# An antibody Fv against ribonuclease VapC

The starting design was an antibody Fv set against a largely helical face of ribonuclease VapC. All structures and outcomes here came from prediction, and none was measured in a laboratory.

Target sequence: MILVDTSAWIEWLIGSPTGEKLSEHLPEQGEWLVPTMVQLELAKWLTREVGEDKADQVIAFTQVCHVVPLDTEIALAAAESCREHKLATADAIIFATARAQGAMLLTCDAHFEGLPGVTLIEKIRA

Starting design: VH: QITLKESGPTLVKPTQTLTLTCTVSGFSVSHYFLHWIRQPPGKALEWLGVIQLGNLKEYNAAFMSRLTITKDNSKNQVVLTMNNMDPVDTATYYCARTASLFLYFNYWGQGTLVTVSS VL: DIQMTQSPSSLSASVGDRVTITCKASQDINRFLAWYQQKPGKAPKLLIYDASKLYTGVPDRFSGSGYGTDFTFTISSLQPEDIATYFCQQELSYPLTFGQGTKLEIK

Computed backbone of the complex, before any changes:
């Protein structure tokens, strides 16, 4: 199981050089873990940047992956991660979801660097 | 290096079924959209269809009754099957790749000319 | 289906000339338009995506502009190697559709 966080989703969706590099680490659909927090962040970004039609297409794809809702156990673990790892709320929820599911976290966000179970793909600047 | 290559027959008789294979390297067919596009001699490009993530497919309505697109992730291949070929289907057939969001074609195969005649 | 109407159908110009080709969509496609160059016997080559973004490795004499339904492709100073057919493609929705092309020749 691999959790692809919002930053990695965006790089891959737009086909950036970073997206090309991270694509080697992407799971097959049956092993693709999607937290509802990632769906929230994707829906906001996509609707703002590219409009509702494309946002709906991406969200429809996430719904055939393994969607994990924010429940009480993940919320409480995320509160601990905020304190222990100095993570912002959204990042802490994403990290806690990966830990609860035993999933590897694939990210382009440097805030996760050095945390257990994280694969960081550094952004490629032109 | 990213490459796509079409392979299959170059001559098909009317009514026969065309099968073309696109073999890719440098990326996985499971993580990108793979499209089939054809170009009749001297004419505009025609989009035939796509196989998307999760084996989701979209076909051009003009061809959908005789068109099938499948993929084999283990072989990194996408296959076009087109039934009931007619001389008007004579064209160069391309496979091409897009990302999921921006549907521009930055990687194309070299194309294969398929002639349909008796 | 979104129809892409391109003009002119053919164009003859001299080396160093500024060349302009237009593409019109039958409905609003936001910025989701690509421009391609195709030489005889070759696959199309992407030049411009998202109406105005230059693809990697493409010379900066090529440019694009537009939003909604009206789009323009420009070659600022025509070079001999620019002999080709140029066409647009809408990136928004299936079926993906292409302009019929503008054949560009050098005088």
């Amino acid at each position: 199981m691999i959790l692809v966080d919002t930053s990695a989703w965006i790089e891959w969706l737009i086909g950036s050089p970073t997206g090309e590099k991270l694509s080697e680490h992407l799971p097959e659909q049956g092993e693709w873990l999607v937290p509802t927090m990632v769906q929230l962040e994707l829906a906001k970004w996509l609707t703002r940047e590219v409009g509702e039609d494309k946002a709906d297409q991406v969200i429809a794809f996430t719904q055939v992956c393994h969607v994990v809702p924010l429940d009480t156990e993940i919320a409480l673990a995320a509160a601990e991660s905020c304190r222990e790892h100095k993570l912002a709320t959204a990042d802490a929820i994403i990290f806690a979801t990966a830990r609860a599911q035993g999933a590897m976290l694939l990210t382009c966000d440097a805030h996760f660097e050095g945390l257990p179970g994280v694969t960081l793909i550094e952004k490629i600047r032109a | 290096q990213i490459t796509l290559k079409e392979s299959g027959p170059t001559l098909v008789k009317p009514t026969q079924t065309l099968t073309l294979t696109c073999t890719v390297s440098g990326f996985s067919v499971s993580h990108y959209f793979l499209h089939w596009i054809r170009q009749p001699p001297g004419k505009a490009l025609e989009w035939l269809g796509v196989i998307q993530l999760g084996n989701l497919k979209e076909y051009n309505a003009a061809f959908m009754s005789r068109l099938t697109i499948t993929k084999d992730n283990s072989k990194n291949q996408v296959v076009l099957t087109m039934n009931n070929m007619d001389p008007v289907d004579t064209a160069t057939y391309y496979c091409a790749r897009t990302a999921s969001l921006f549907l521009y074609f930055n990687y194309w195969g070299q194309g294969t000319l398929v002639t349909v005649s008796s | 289906d979104i129809q892409m109407t391109q003009s002119p159908s053919s164009l003859s110009a001299s080396v160093g000339d500024r060349v302009t080709i237009t593409c019109k969509a039958s409905q609003d496609i936001n910025r989701f338009l690509a421009w391609y160059q195709q030489k005889p016997g070759k696959a199309p080559k992407l030049l411009i995506y998202d109406a105005s973004k230059l693809y990697t490795g493409v010379p900066d004499r090529f440019s694009g502009s537009g939003y909604g339904t009206d789009f323009t492709f420009t070659i600022s100073s025509l070079q001999p190697e620019d002999i080709a057919t140029y066409f647009c493609q809408q990136e928004l929705s299936y079926p993906l559709t292409f302009g019929q092309g503008t054949k560009l020749e050098i005088k």

Numbering is sequential along each chain. H: and L: mark the antibody's heavy and light chains, and target residues carry no prefix.

In CDR-H3, H:L101 lay against L13, L46, V50 and K54, H:F102 covered I14 and V50, and H:R97 formed a salt bridge with E20. H:L53 rested on W12 and F61, while CDR-H1 supplied hydrogen bonds. The light chain reached E49, V50 and K54. Each variant was compared with the parent sequence, the best design up to that point.

## H:S30P + H:Y104V

Predicted affinity decreased with H:S30P + H:Y104V. Proline in CDR-H1 lacked the hydroxyl that had bonded to E28, and valine in CDR-H3 lost the tyrosine's faint contact with I14. H:L101 also lost its backbone hydrogen bonds to L13 and K54. Either swap could have been responsible.

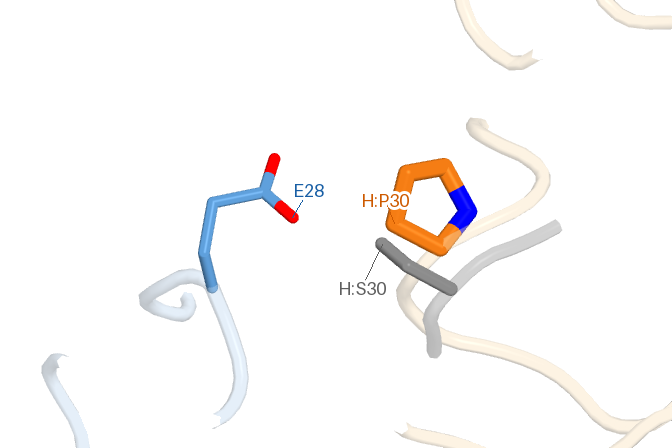
H:S30P beside E28, with the old side chain gray, the new one orange and the target blue. Only one of the repeated predictions is pictured each time, with dashes for its possible hydrogen bonds; the text follows the consensus of the predictions, so the two can differ.

## H:H31E + H:L101D + L:L92Y

These three swaps made the modelled interaction much weaker. The variant could not be placed reliably, so its contacts were unknown. Aspartate plausibly suited the hydrophobic surroundings of H:L101 poorly, though replacing H:H31, which had bonded to the target's backbone, may also have mattered.

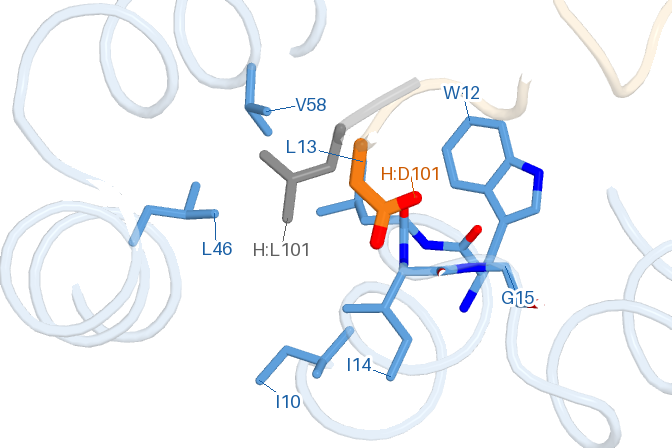
H:L101D laid onto the parent's pose, among I10, W12, L13, I14, G15, L46 and V58.

## H:S100P + H:F102M

Predicted affinity increased with H:S100P + H:F102M, and this CDR-H3 variant became the parent sequence. Serine had only grazed W12 and L13, whereas proline settled against both and may have stiffened the loop. Methionine kept the phenylalanine's contact with I14 but not with V50. The added packing pointed to proline, although neither swap was tested alone.

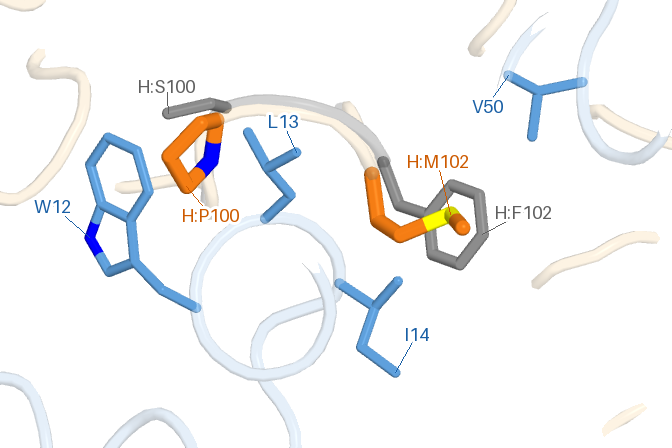
H:S100P and H:F102M with W12, L13, I14 and V50.

## H:V29L + L:E91Y + L:L92D

Together, these swaps made the modelled interaction much stronger, and all three were carried forward. In CDR-L3, the backbone hydrogen bond to K54 passed from L:E91 to L:D92, whose negative charge may have complemented the lysine. L:Y91 only brushed K54, and H:L29, like the valine before it, made no lasting target contact.

Elsewhere, H:Y104 gained a bond to the I14 backbone, H:Y32 switched its bond from E20 to S23, and H:H31 lost its bonds to S23 and L26. These exchanges did not readily explain so large a gain.

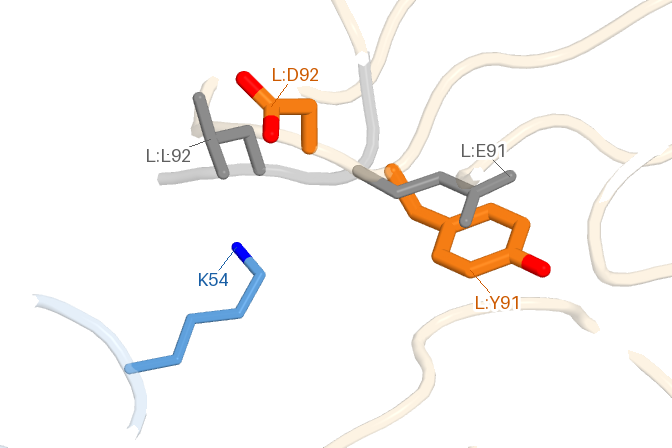
L:E91Y and L:L92D beside K54.

## H:A99G + L:Y91F

This pair was expected to reduce affinity. H:A99 in CDR-H3 had skimmed the stretch from W12 to G15. Glycine lost that contact, and the backbone bond between H:L101 and L13 disappeared, perhaps because the loop became more flexible. L:F91 met K54 as lightly as tyrosine had.

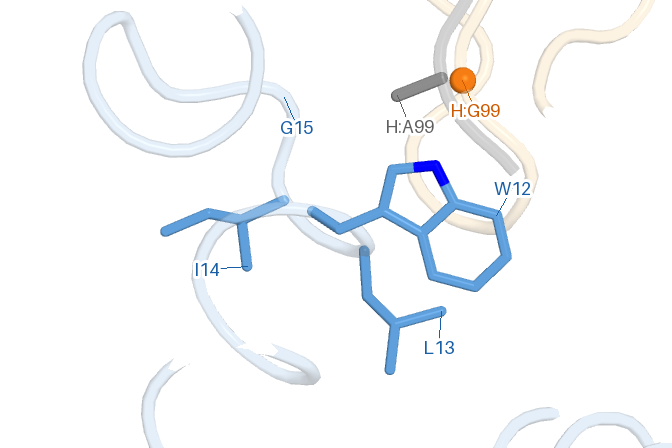
H:A99G beside W12, L13, I14 and G15.

## H:A99S + L:Y94F

Predicted affinity held about level with H:A99S + L:Y94F, so the parent sequence stayed. Serine added a hydrogen bond to the L13 backbone, which may only have repaid the cost of taking its hydroxyl out of water. Neither L:Y94 nor its replacement engaged the target.

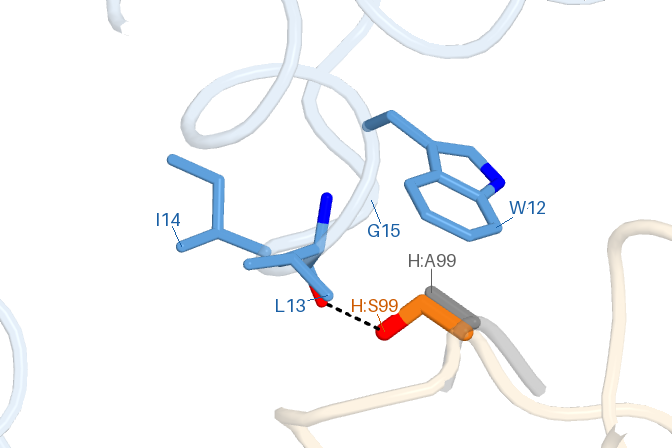
H:A99S with W12, L13, I14 and G15.

## H:P100S + L:D92E

With H:P100S + L:D92E, the modelled interaction got weaker. Restoring serine gave up the close packing against W12 and L13, and H:S30 lost its bond to E28. L:E92 preserved both the charge and the backbone bond to K54, leaving the loss of proline as the likelier cause.

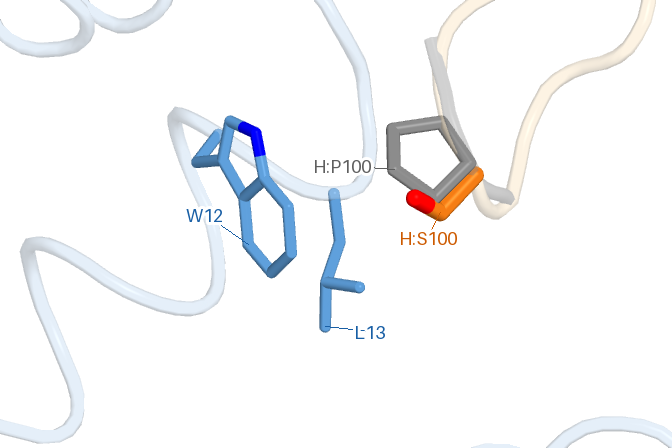
H:P100S beside W12 and L13.

## H:L56K + H:A99S

These swaps left predicted affinity essentially unchanged and were not kept. Serine again bonded to the L13 backbone, while neither H:L56 nor H:K56 in CDR-H2 held a target contact. A small polar residue seemed an acceptable substitute for H:A99.

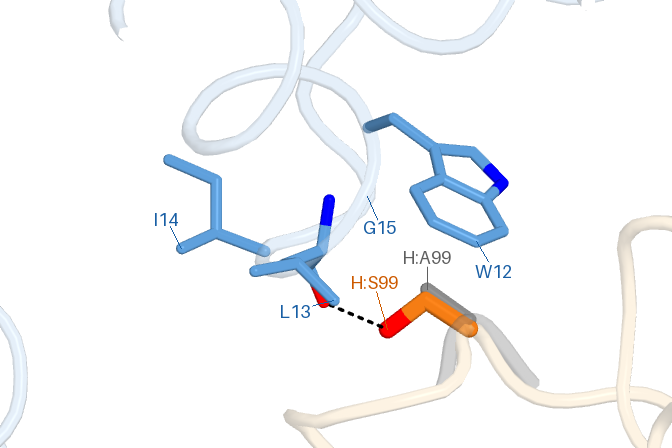
H:A99S against the target stretch from W12 to G15.

## H:H31M + H:A99Y + H:N106Q

Predicted affinity decreased sharply with this trio. H:M31 lay against W12, E28 and W32 but lost the histidine's bond to the P27 backbone. H:Y99 pressed on W12 and G15 and bonded to E20, while H:Q106 lost the asparagine's bond to that glutamate. Packing of H:Y32 against S23 and the bond from L:R31 to the E49 backbone also vanished, suggesting that the added bulk had shifted the interface.

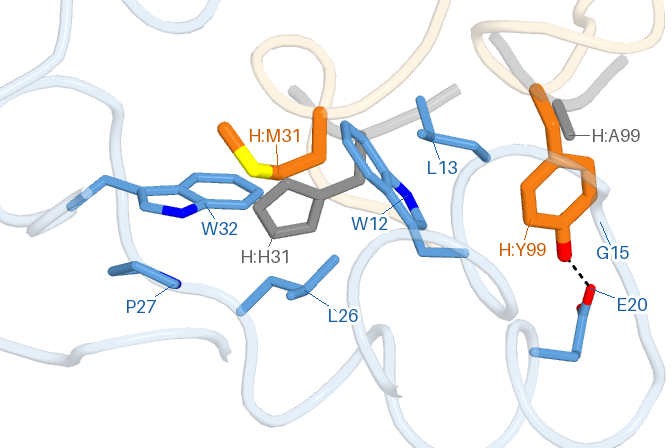
H:H31M and H:A99Y among W12, L13, G15, E20, L26, P27 and W32.

## H:R97H + H:P100Q + H:Y104F

These CDR-H3 swaps were expected to reduce affinity greatly. Histidine, shorter than arginine and mostly uncharged, lost the salt bridge to E20. Phenylalanine lacked the hydroxyl that had bonded to the I14 backbone. Glutamine still lay against W12 and L13, so the polar losses offered the simplest explanation, though proline's rigidity was gone too.

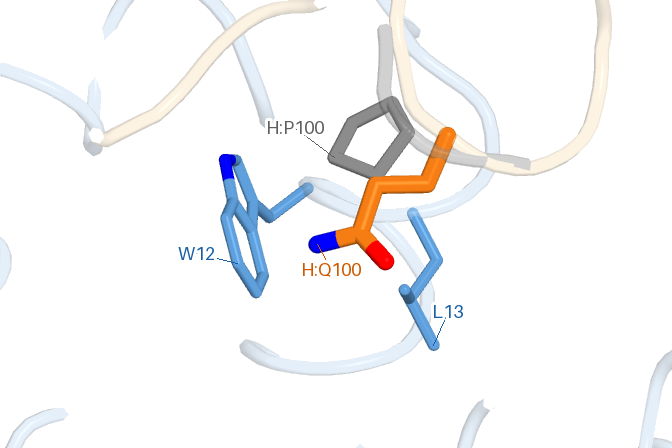
H:P100Q beside W12 and L13.

## H:A99I + H:P100I

The two isoleucines made the modelled interaction far weaker. H:I99 packed against I14 and G15, and H:I100 kept the proline's partners, W12 and L13. However, I14 lost its packing with H:M102 and its bond from H:Y104. The branched side chains may have distorted CDR-H3 at a cost that new hydrogen bonds elsewhere could not offset.

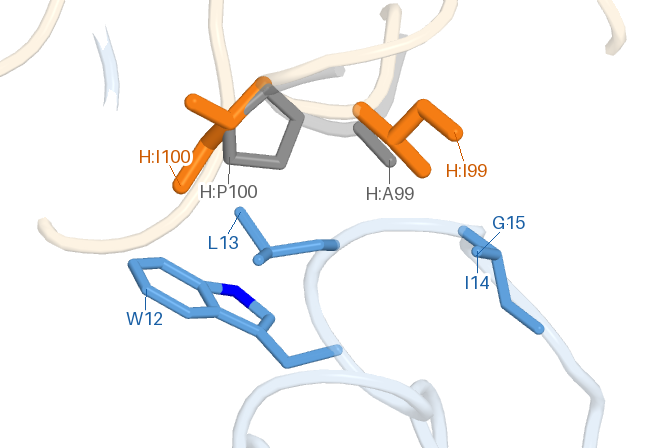
H:A99I and H:P100I with W12, L13, I14 and G15.

## H:A99Y + H:M102W

A large decrease in predicted affinity followed H:A99Y + H:M102W. Tyrosine reached G15 and E20, and tryptophan covered V50 as well as I14. As in the earlier H:A99Y variant, H:Y32 stopped packing against S23 and L:R31 lost its bond to the E49 backbone. H:Y104 also lost its bond to I14. The repeated losses suggested that tyrosine was too large for this site.

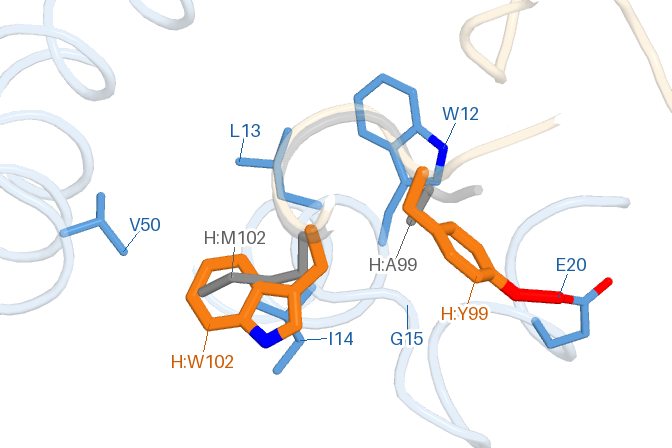
H:A99Y and H:M102W among W12, L13, I14, G15, E20 and V50.

## L:N30R + L:Y55E + L:Y91D

The modelled interaction was about as strong with these light-chain swaps, and the parent sequence was retained. L:R30 in CDR-L1 made a new bond to the V50 backbone, and the backbone of L:D91 bonded to K54. L:E55 in CDR-L2 stayed out of contact. H:L101 traded K54 for L46, and the changes brought no net benefit.

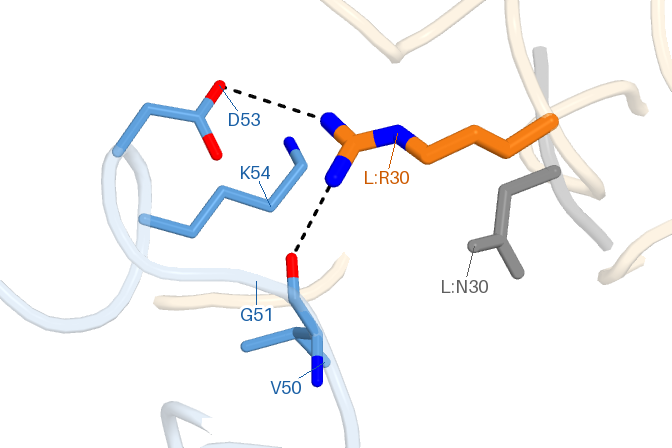
L:N30R near V50, G51, D53 and K54.

## H:N106K + H:Y107N + L:F32D

Predicted affinity hardly moved with this combination, which was set aside. H:K106 formed a salt bridge with E20 and bonded to the G15 backbone, and L:D32 paired with K54. In exchange, the aromatic packing of H:Y107 against E20 and of L:F32 against V50 was lost, along with bonds to the I14 and E49 backbones. Gains and losses apparently cancelled.

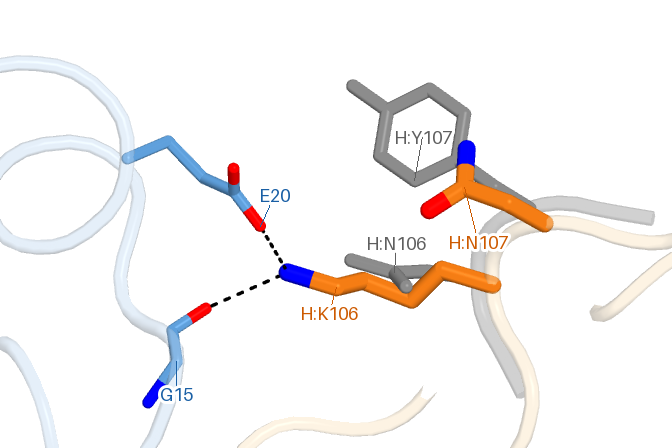
H:N106K and H:Y107N beside G15 and E20.

## H:L53D + H:A99L + H:P100R

The modelled interaction got much weaker with these swaps. Aspartate in CDR-H2 gave up the leucine's packing against W12 and F61, an aromatic patch ill suited to a carboxylate. H:R100 lay on that patch instead, and H:L99 met G15. H:L101 lost its bond to L13 and its packing against V50, and H:M102 came away from I14, consistent with a displaced CDR-H3.

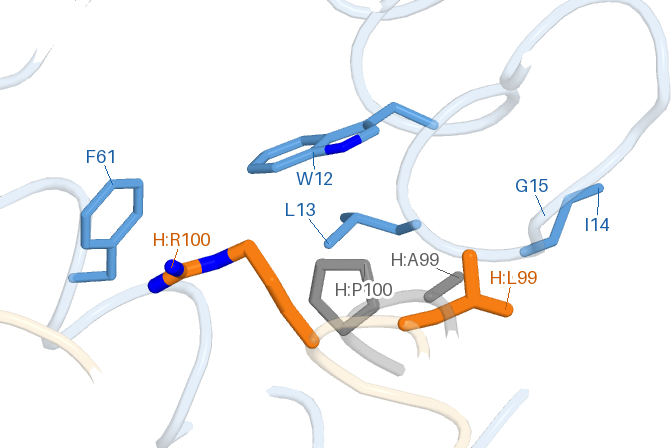
H:A99L and H:P100R with W12, L13, I14, G15 and F61.

## H:H31F + H:Y32W

These CDR-H1 swaps were expected to leave affinity about the same and were not adopted. H:F31 kept the backbone bond to W12 and rested against P27 instead of bonding to it. H:W32 spread across W12, G15, G19, E20 and S23 but lost the tyrosine's bond to S23. H:S30 and H:Y104 also lost their hydrogen bonds, so broader packing seemed only to replace polar contacts.

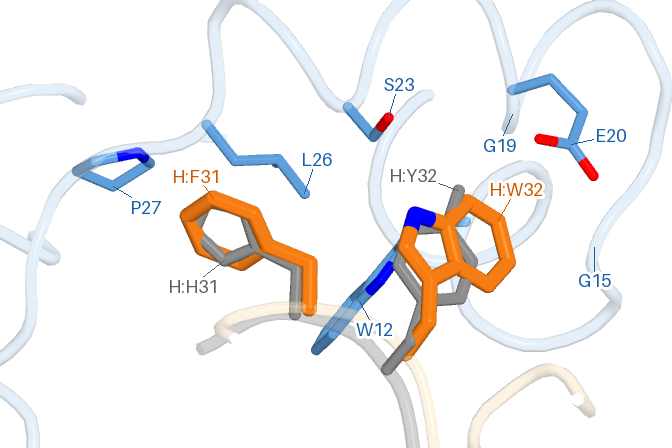
H:H31F and H:Y32W among W12, G15, G19, E20, S23, L26 and P27.

## The final design and what VapC wants from a binder

The best design carried H:V29L + H:S100P + H:F102M + L:E91Y + L:L92D. Its predicted affinity was far higher than that of the start, and its interface was modelled with confidence.

Final design: VH: QITLKESGPTLVKPTQTLTLTCTVSGFSLSHYFLHWIRQPPGKALEWLGVIQLGNLKEYNAAFMSRLTITKDNSKNQVVLTMNNMDPVDTATYYCARTAPLMLYFNYWGQGTLVTVSS VL: DIQMTQSPSSLSASVGDRVTITCKASQDINRFLAWYQQKPGKAPKLLIYDASKLYTGVPDRFSGSGYGTDFTFTISSLQPEDIATYFCQQYDSYPLTFGQGTKLEIK

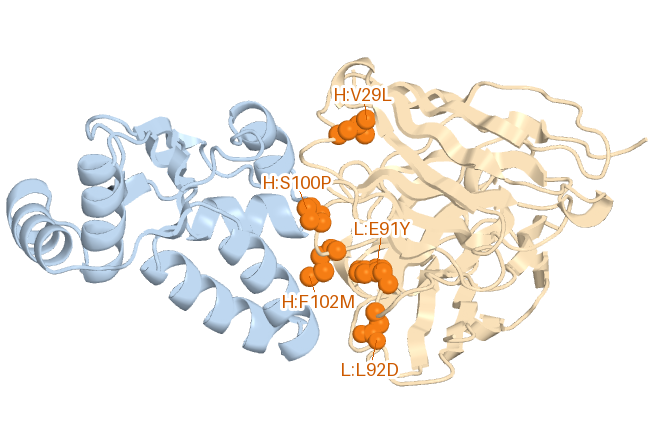
The whole final complex, with the target pale blue, the binder pale orange and the side chains changed from the start as orange spheres.

The predictions favored a compact CDR-H3 fitted closely to the stretch from W12 to G15. This meant alanine or serine at H:99, proline at H:100, and hydrophobic side chains at H:101 and H:102 to cover L13, I14 and V50. Nonpolar H:L53 covered W12 and F61.

Polar contacts surrounded this core: H:R97 and H:N106 engaged E20, H:Y104 bonded to the I14 backbone, L:R31 paired with E49, and acidic L:D92 sat beside K54. Other aromatic residues were tolerated at H:31 and H:32.

The predictions argued most consistently against a bulky residue at H:99. They also disfavored variants that put glycine there, placed an acid at H:53 or H:101, or removed H:R97, although each of these swaps came with others. Extra hydrogen bonds and salt bridges did not by themselves ensure higher predicted affinity.